Researcher: The target is peptidyl-tRNA hydrolase: MKQVIVMRADLNMGRGKIAAQACHGSLGSFKKADIRKIKEWEFEGEKKVVLKANSLQELFEIFELVKAADLPNYLVRDAGHTEIPSSTVTCLGIGPDDDEKIDKITQDLKLLK

The starting nanobody is: EVQLLESGGGEVQPGGSLRLSCAASGFTFSDQLMSWYRQAPGKQREWVSTIWDDGEKLYAESVKGRFTISRDNAKNTLYLQMSSLRAEDTAVYYCATLIFRRGGSYHEVDKDYWGQGTLVTVKP

Here is the predicted structure of the unmutated complex.
């Protein structure tokens, strides 16, 4: 079991903002997950992997694949949209769910350094 | 109540064009992203295109360069201009939006809304 957070690396967010947005993604996705998979994930140590997307297009493609696969997910939009056009999508939370299901969608994404 | 009503589907020859429309009501149209999806017979529903409230446009790779998404906020209408149509584009096309809910409680949940679809048939 794992949870994946896909961050918009192209937004150049500061470390504190990345952390806060990732927390929104993790919590939002968790609330949608299957309780039995949550319990297994918690027992295993709540594994989280943080990956990056280099554009809104790349992130949204992952989001649509995750929805089509019926995986628990949460698309995070920044409330402070005054400096960034449109309600800025900052990250996507995925899971907790089976590693193999998530990997099929996210395997080509790189880790956020 | 959120309502999305697609129109403009029909039969077309390969290489032809069609314009789909989606009339929206029951929400502040100008504040929301709008999307097109399609479902071919026997296949999973797939994302086609999204237009954001600021006009940013995203396309699935399979339609990039052939389809153009647009919106008219004065008419609460979403459009999909389809050109260079292929047999593979035959599907039911759906208009959709994701409405973000806000509240003072932990019950705030985003919700997808979908139209009933309009059939596009590209003859072989």
């Amino acid at each position: 079991m794992k949870q994946v957070i896909v961050m918009r690396a192209d937004l150049n967010m500061g470390r504190g903002k990345i952390a806060a947005q990732a927390c929104h993604g993790s919590l939002g996705s968790f609330k949608k997950a299957d309780i039995r998979k949550i319990k297994e994930w918690e027992f295993e140590g709540e594994k989280k992997v943080v990956l990056k997307a280099n554009s809104l297009q790349e992130l949204f493609e992952i989001f649509e694949l995750v929805k089509a696969a019926d995986l628990p997910n949460y698309l995070v939009r920044d409330a402070g949209h005054t400096e960034i056009p449109s309600s800025t999508v900052t990250c996507l939370g995925i899971g907790p769910d089976d590693d193999e299901k998530i990997d099929k969608i996210t395997q080509d994404l790189k880790l956020l350094k | 109540e959120v309502q999305l009503l697609e129109s403009g589907g029909g039969e077309v020859q390969p290489g032809g064009s069609l314009r789909l429309s989606c009339a929206a009501s029951g929400f502040t149209f100008s504040d929301q992203l709008m999307s097109w999806y399609r479902q071919a017979p026997g296949k999973q529903r797939e994302w086609v295109s999204t237009i954001w409230d600021d006009g940013e446009k995203l396309y699935a790779e399979s339609v990039k360069g052939r389809f153009t998404i647009s919106r008219d906020n004065a008419k609460n209408t979403l459009y999909l201009q389809m050109s260079s149509l292929r047999a593979e584009d035959t599907a039911v096309y759906y208009c959709a939006t994701l409405i973000f809910r806000r509240g003072g409680s932990y019950h705030e949940v985003d919700k997808d809304y979908w139209g009933q679809g309009t059939l596009v048939t590209v003859k072989p």

Modeller: All structures and binding changes discussed here are computed predictions, not laboratory measurements.

Researcher: Numbering sequentially along each chain, binder Phe100 rests on target Leu75 and Arg77. How does Phe100Asp affect the thermodynamic favourability of binding?

Modeller: It is predicted to go down, so the starting design remains the parent, our best so far. No reliable bound arrangement emerges. A short, charged side chain probably cannot replace the ring's packing.

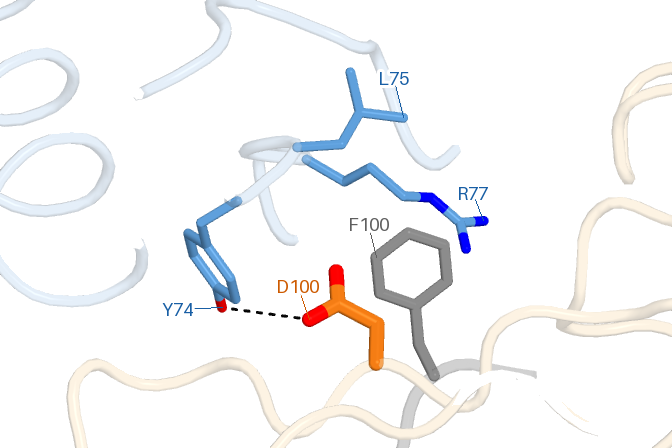
Phe100Asp, with the old side chain gray, the new one orange, and target Tyr74, Leu75 and Arg77 blue. Each close-up shows one of several predicted models, with close polar atoms joined by dashes; a bond that most other predictions lack is treated as absent in the text.

Researcher: What would you anticipate from replacing the same ring with a longer acid, Phe100Glu?

Modeller: A decline in predicted binding, again with uncertain placement. Despite the nearby target Arg77, neither acid helps, suggesting that nonpolar contact matters more here than charge pairing.

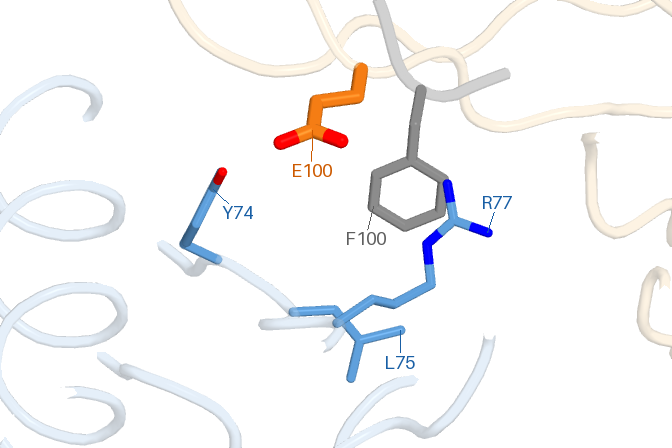
Phe100Glu beside target Tyr74, Leu75 and Arg77.

Researcher: Binder Leu98 lies against target Phe63. Evaluate the effect of Leu98Trp on affinity.

Modeller: Predicted affinity decreases. The complex is too uncertain to read contacts from, but tryptophan may be too bulky for the space leucine fills.

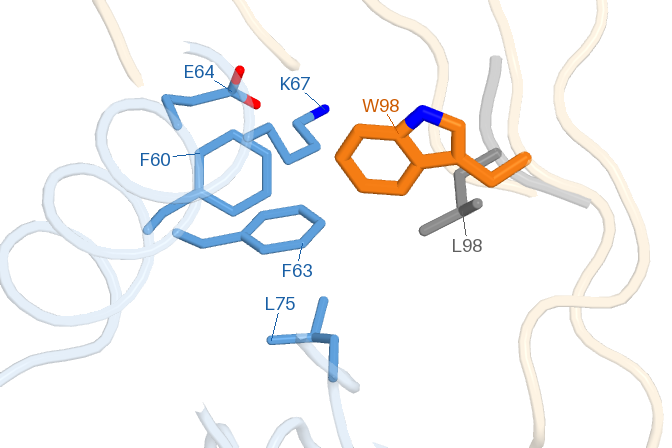
Leu98Trp among target Phe60, Phe63, Glu64, Lys67 and Leu75.

Researcher: Binder Asp54 sits against target Ser86, and binder Glu56 grazes target Leu56. How does Asp54His/Glu56Trp affect the favourability of binding?

Modeller: It is essentially unaffected in the prediction, so the parent stays. The histidine brushes target Ser87, the tryptophan settles on Leu56, and the binder's CDR3 loop gains contacts with target Val76, Arg77 and Ala79. Added contacts evidently need not bring an advantage.

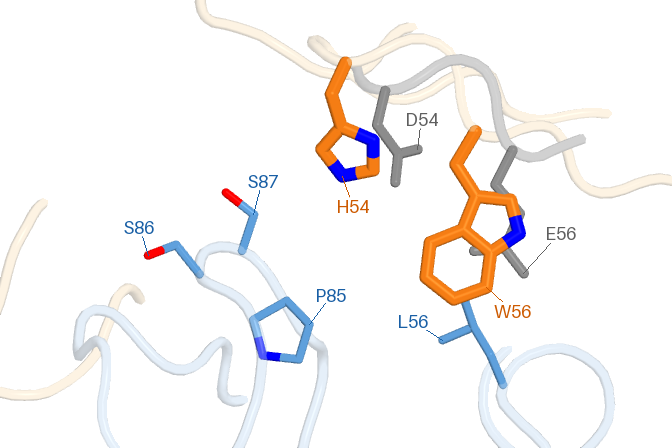
Asp54His/Glu56Trp near target Leu56, Pro85, Ser86 and Ser87.

Researcher: Binder Trp52 covers target Leu56, Phe60 and Val89, while binder Asp53 meets target Ser86. What would you expect from Trp52Arg/Asp53Gln?

Modeller: Weaker predicted binding, with no dependable placement. Putting a charge on that hydrophobic patch is the likely problem, although the two replacements cannot be separated.

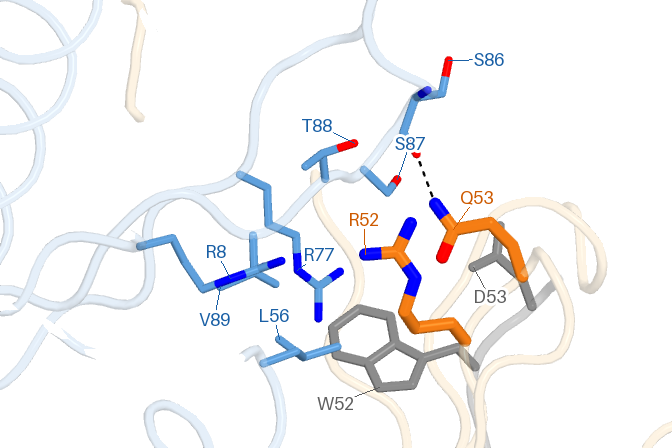
Trp52Arg/Asp53Gln with target residues including Leu56, Arg77, Ser86 and Val89.

Researcher: Binder Thr50 touches target Phe60. What does Thr50Ile do to affinity?

Modeller: Computed affinity decreases, and the candidate finds no convincing fit. Isoleucine might seem suited to an aromatic neighbour, but perhaps this spot needs threonine's smaller size or its hydroxyl.

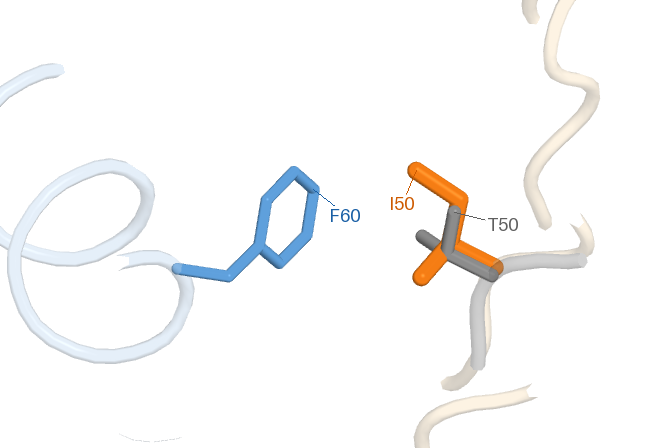
Thr50Ile beside target Phe60.

Researcher: Binder Ser105 has no consistent partner on the target. How does Ser105Asp change the favourability of binding?

Modeller: It goes up greatly in the prediction, and this candidate becomes the parent. The aspartate hydrogen-bonds to target His24, and its backbone pairs with that of target Ala79. Binder Trp52 also reaches target Arg77, while binder Arg102 engages target His81. The Ala79 bond appeared with Asp54His/Glu56Trp without benefit, so the carboxylate's hold on His24 is the likelier cause, perhaps by anchoring CDR3.

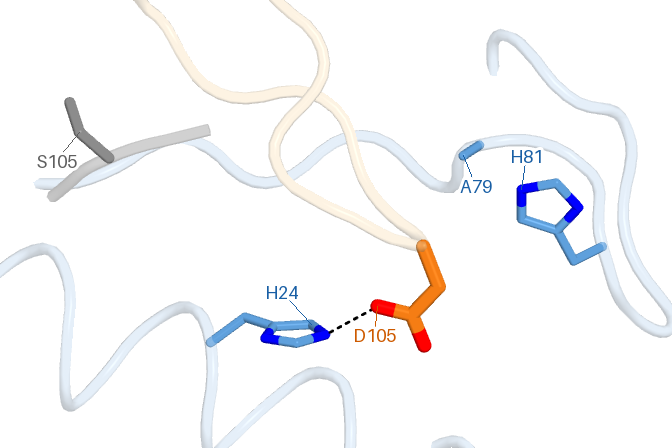
Ser105Asp near target His24, Ala79 and His81, with the old binder laid onto the new pose.

Researcher: Binder Thr50 meets target Phe60, and binder Arg102 now lies against target His81 and hydrogen-bonds to it. What do you anticipate from Thr50Asn/Arg102Ser?

Modeller: A decline in modelled binding. Asparagine still touches Phe60, but serine has no lasting target contact. Either losing His81 or placing a more polar group against the phenyl ring could be responsible.

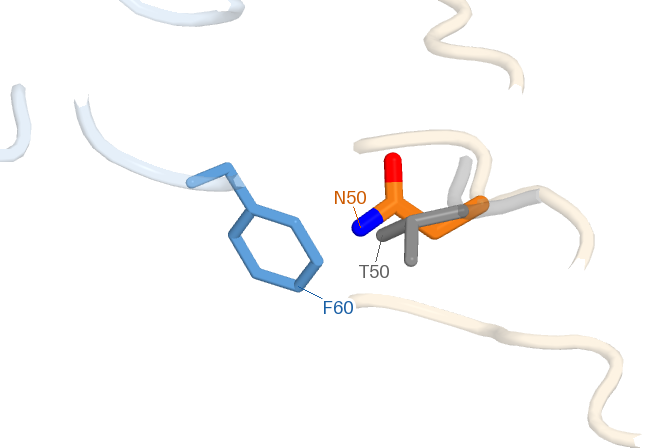
Thr50Asn beside target Phe60.

Researcher: In this parent, binder Asp54 hydrogen-bonds to target Ser87, and binder Tyr106 nestles among target His24, Tyr74 and Val76. Evaluate Asp54Ser/Tyr106His.

Modeller: There is no discernible effect on predicted affinity, and the parent is kept. The serine only skims target Ser86, and binder Arg102 stops packing against target His81. The histidine keeps the tyrosine's neighbours and hydrogen-bonds to Tyr74, which suggests another polar ring can serve here.

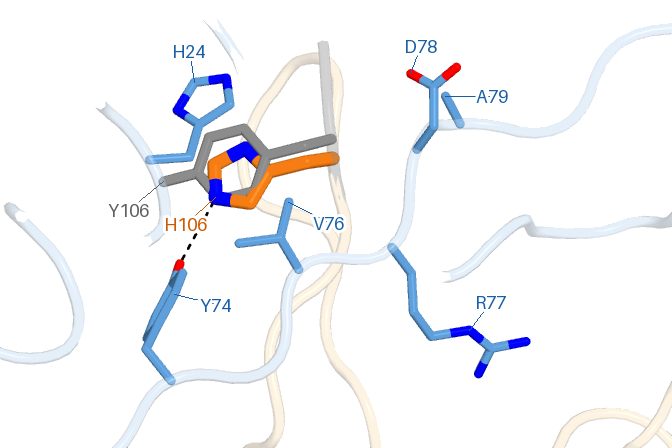
Tyr106His with target residues including His24, Tyr74 and Val76.

Researcher: Binder His107 pairs backbone to backbone with target Arg77 and leans on Ala79. How is the favourability of binding affected by His107Tyr?

Modeller: It is predicted to rise, making this the new parent. Tyrosine keeps those contacts and also lies along Arg77, while binder Phe100 regains target Leu75. The larger ring may cover this strand better. Binder Arg102 lets go of target His81, so that contact seems dispensable.

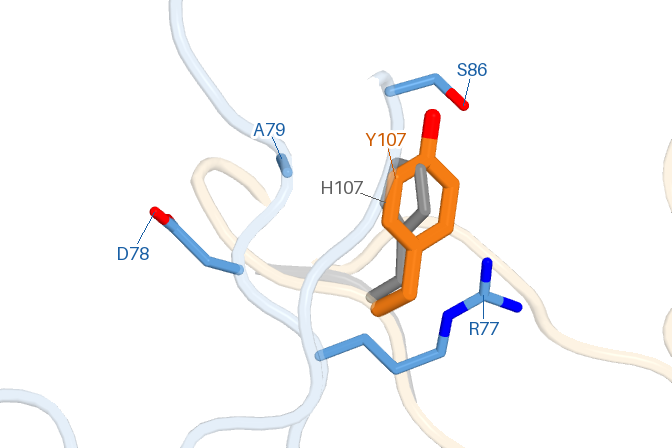
His107Tyr near target Arg77, Asp78, Ala79 and Ser86.

Researcher: Binder Glu108 touches and hydrogen-bonds to target Tyr74, while binder Asp112 currently lacks a stable partner. What would you expect from Glu108Tyr/Asp112Glu?

Modeller: An improvement in predicted binding, and both replacements pass into the parent. The tyrosine rests on Tyr74 without the hydrogen bond, and binder Glu112 forms a salt bridge with target Lys67. Aromatic packing and glutamate's longer reach are both plausible contributors.

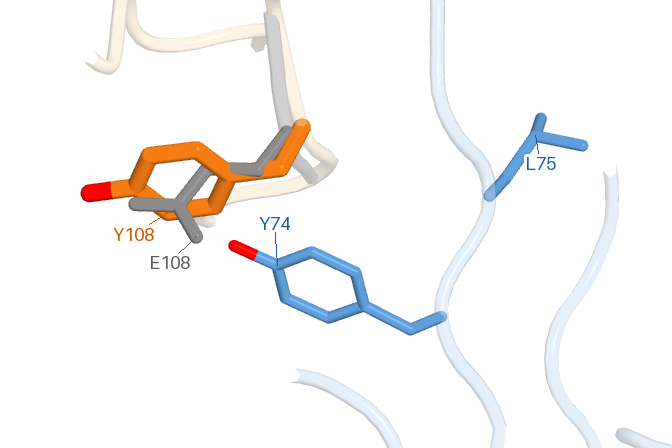
Glu108Tyr beside target Tyr74 and Leu75.

Researcher: Binder Asp53 now forms a salt bridge with target Arg77, and binder Asp105 holds target His24 and Ala79. Evaluate Asp53Trp/Asp105Tyr.

Modeller: Modelled affinity decreases. Tryptophan spreads over target Arg77, Pro85, Ser86 and Ser87, hydrogen-bonding to the Pro85 backbone, while tyrosine keeps only the Ala79 backbone bond. Binder Trp52 and Glu56 lose target Arg77 and Leu56, respectively. The new packing apparently cannot repay the loss of the salt bridge and the His24 bond.

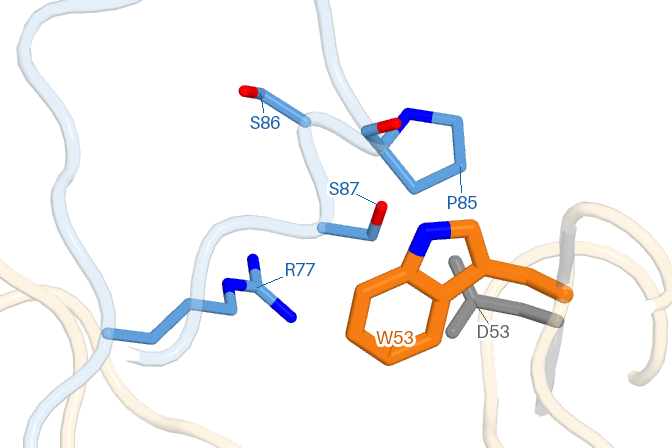
Asp53Trp with target Arg77, Pro85, Ser86 and Ser87.

Researcher: Binder Leu33, in CDR1, only just reaches target Phe60. What happens to the favourability of binding with Leu33Tyr?

Modeller: It drops sharply in the prediction. Tyrosine presses against Phe60, and binder Gln44 and Arg102 gain hydrogen bonds to the target backbone at Ala68 and Ala79. However, binder Tyr108 and Val109 come off target Tyr74 and Leu75. The extra bulk may shift the binder enough to loosen CDR3 from that strand.

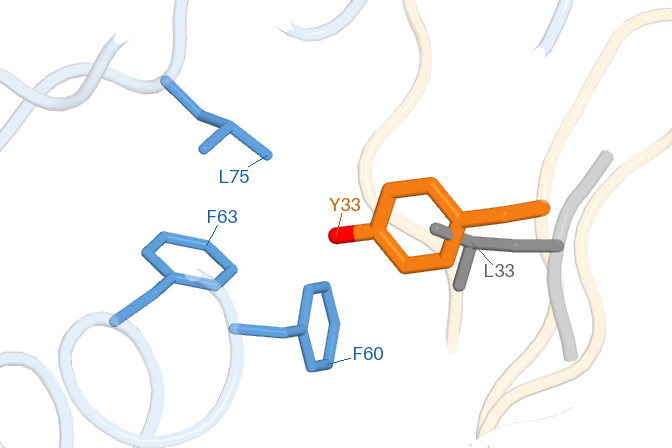
Leu33Tyr near target Phe60, Phe63 and Leu75.

Researcher: Binder Leu58 lies across target Leu56, Gln57 and Phe60, and binder Gly104 grazes target Ala79. What do you anticipate from Leu58Val/Gly104Ile?

Modeller: A large decline in computed binding. Both positions keep their partners, so their contacts don't explain it. Binder Trp47 now touches target Glu61, and the binder's own Glu61 comes close to that same acid. Charge repulsion, valine's shorter reach or the loss of glycine's flexibility might contribute.

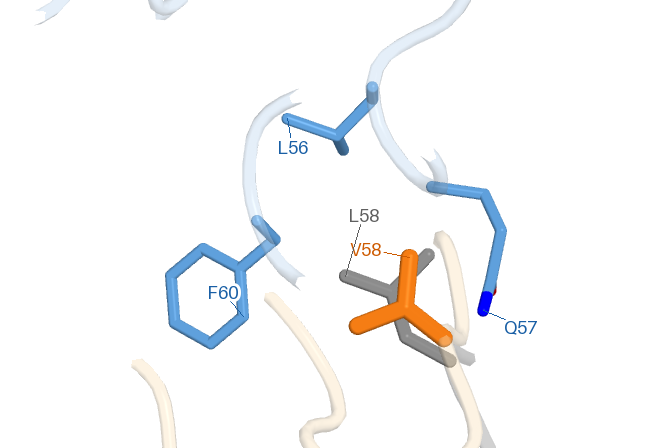
Leu58Val beside target Leu56, Gln57 and Phe60.

Researcher: In the current parent, binder Tyr107 has its backbone bond to target Arg77 and rests on Ala79. How does Tyr107Gln affect affinity?

Modeller: Predicted affinity shows no discernible change, so the parent stands. The backbone bond survives, but the Ala79 packing goes, as does a hydrogen bond from binder Tyr106 to target Tyr74. Binder Gln44 gains one to the backbone of target Ala68. Backbone pairing may be what makes this position tolerant.

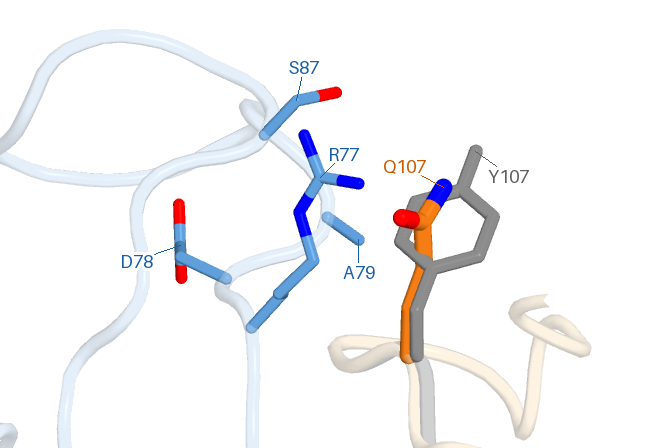
Tyr107Gln near target Arg77, Asp78, Ala79 and Ser87.

Researcher: Starting from those same tyrosine contacts, how does Tyr107Phe affect the favourability of binding?

Modeller: It is predicted to be about the same, and tyrosine stays. Phenylalanine preserves both the backbone bond and the packing, so the hydroxyl appears unnecessary.

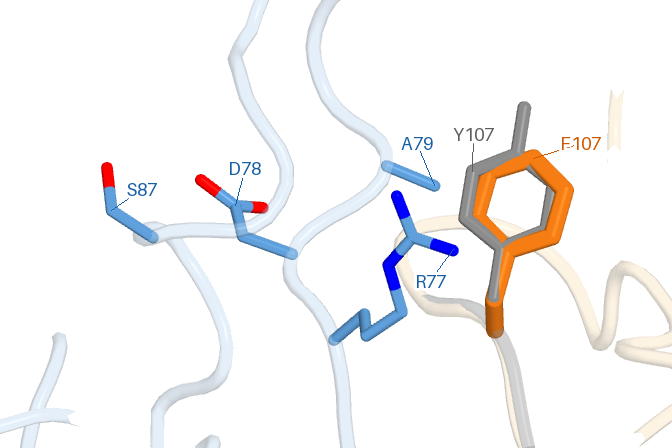
Tyr107Phe near target Arg77, Asp78, Ala79 and Ser87.

Researcher: Binder Thr50 contacts target Phe60, and binder Tyr108 contacts target Tyr74. What would you expect from Thr50Leu/Tyr108Glu?

Modeller: A steep decline in predicted binding. Both keep their partners, and glutamate restores the hydrogen bond to Tyr74. Yet binder Trp52, Glu56 and Leu98 lose target Phe60, Leu56 and Phe63, respectively. Leucine may wedge the binder away from the helix, though removing the aromatic ring could also cost something.

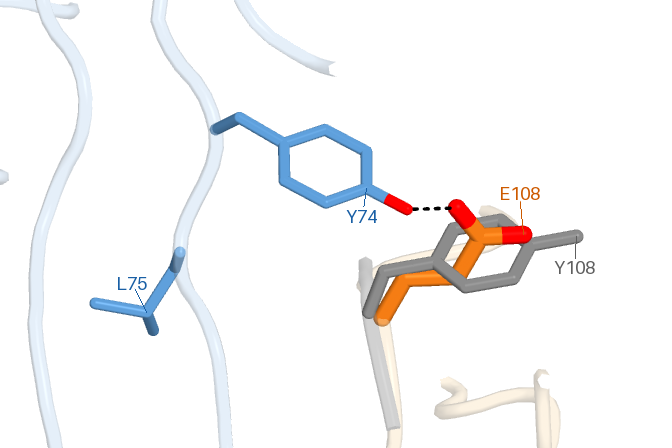
Tyr108Glu beside target Tyr74 and Leu75.

Researcher: Which design comes out best overall?

Modeller: The one carrying Ser105Asp/His107Tyr/Glu108Tyr/Asp112Glu, which has a confidently modelled interface and is predicted to bind far better than the start. Its sequence is: EVQLLESGGGEVQPGGSLRLSCAASGFTFSDQLMSWYRQAPGKQREWVSTIWDDGEKLYAESVKGRFTISRDNAKNTLYLQMSSLRAEDTAVYYCATLIFRRGGDYYYVDKEYWGQGTLVTVKP

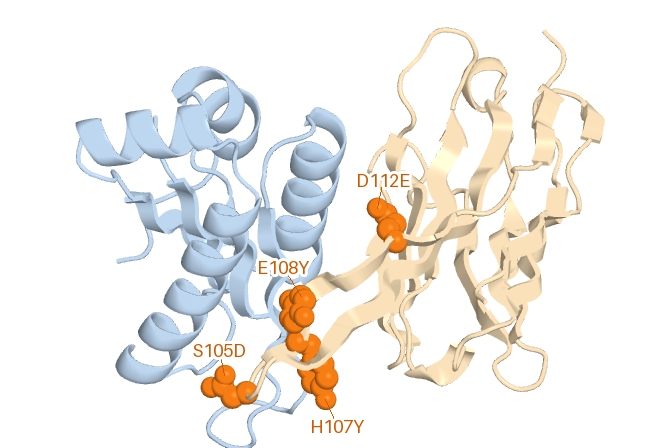
The final complex, with the target pale blue, the binder pale orange, and side chains that differ from the start as orange spheres.

Researcher: What does this target want from a binder?

Modeller: The predictions favour closely fitted hydrophobic cover for the target helix bearing Leu56, Phe60 and Phe63, supplied by binder Trp47, Trp52, Leu58 and Leu98, with a compact threonine at 50. Further along that helix, binder Tyr37 hydrogen-bonds to target Glu64 and Lys67, and binder Glu112 pairs with the lysine.

Along the target strand from Tyr74 to Arg77, they favour rings at binder positions 100, 106 and possibly 108, plus backbone pairing at 107, where tyrosine outranks histidine and phenylalanine or glutamine does about as well as tyrosine. Acids suit places with a specific partner: binder Asp53 meets target Arg77, and binder Asp105, the clearest single gain, meets target His24.

They disfavour acids at binder position 100 and extra bulk at 33, 50 or 98. Arginine at 52, large aromatics at 53 and 105, and Leu58Val/Gly104Ile also look unfavourable, though that evidence comes only from paired replacements.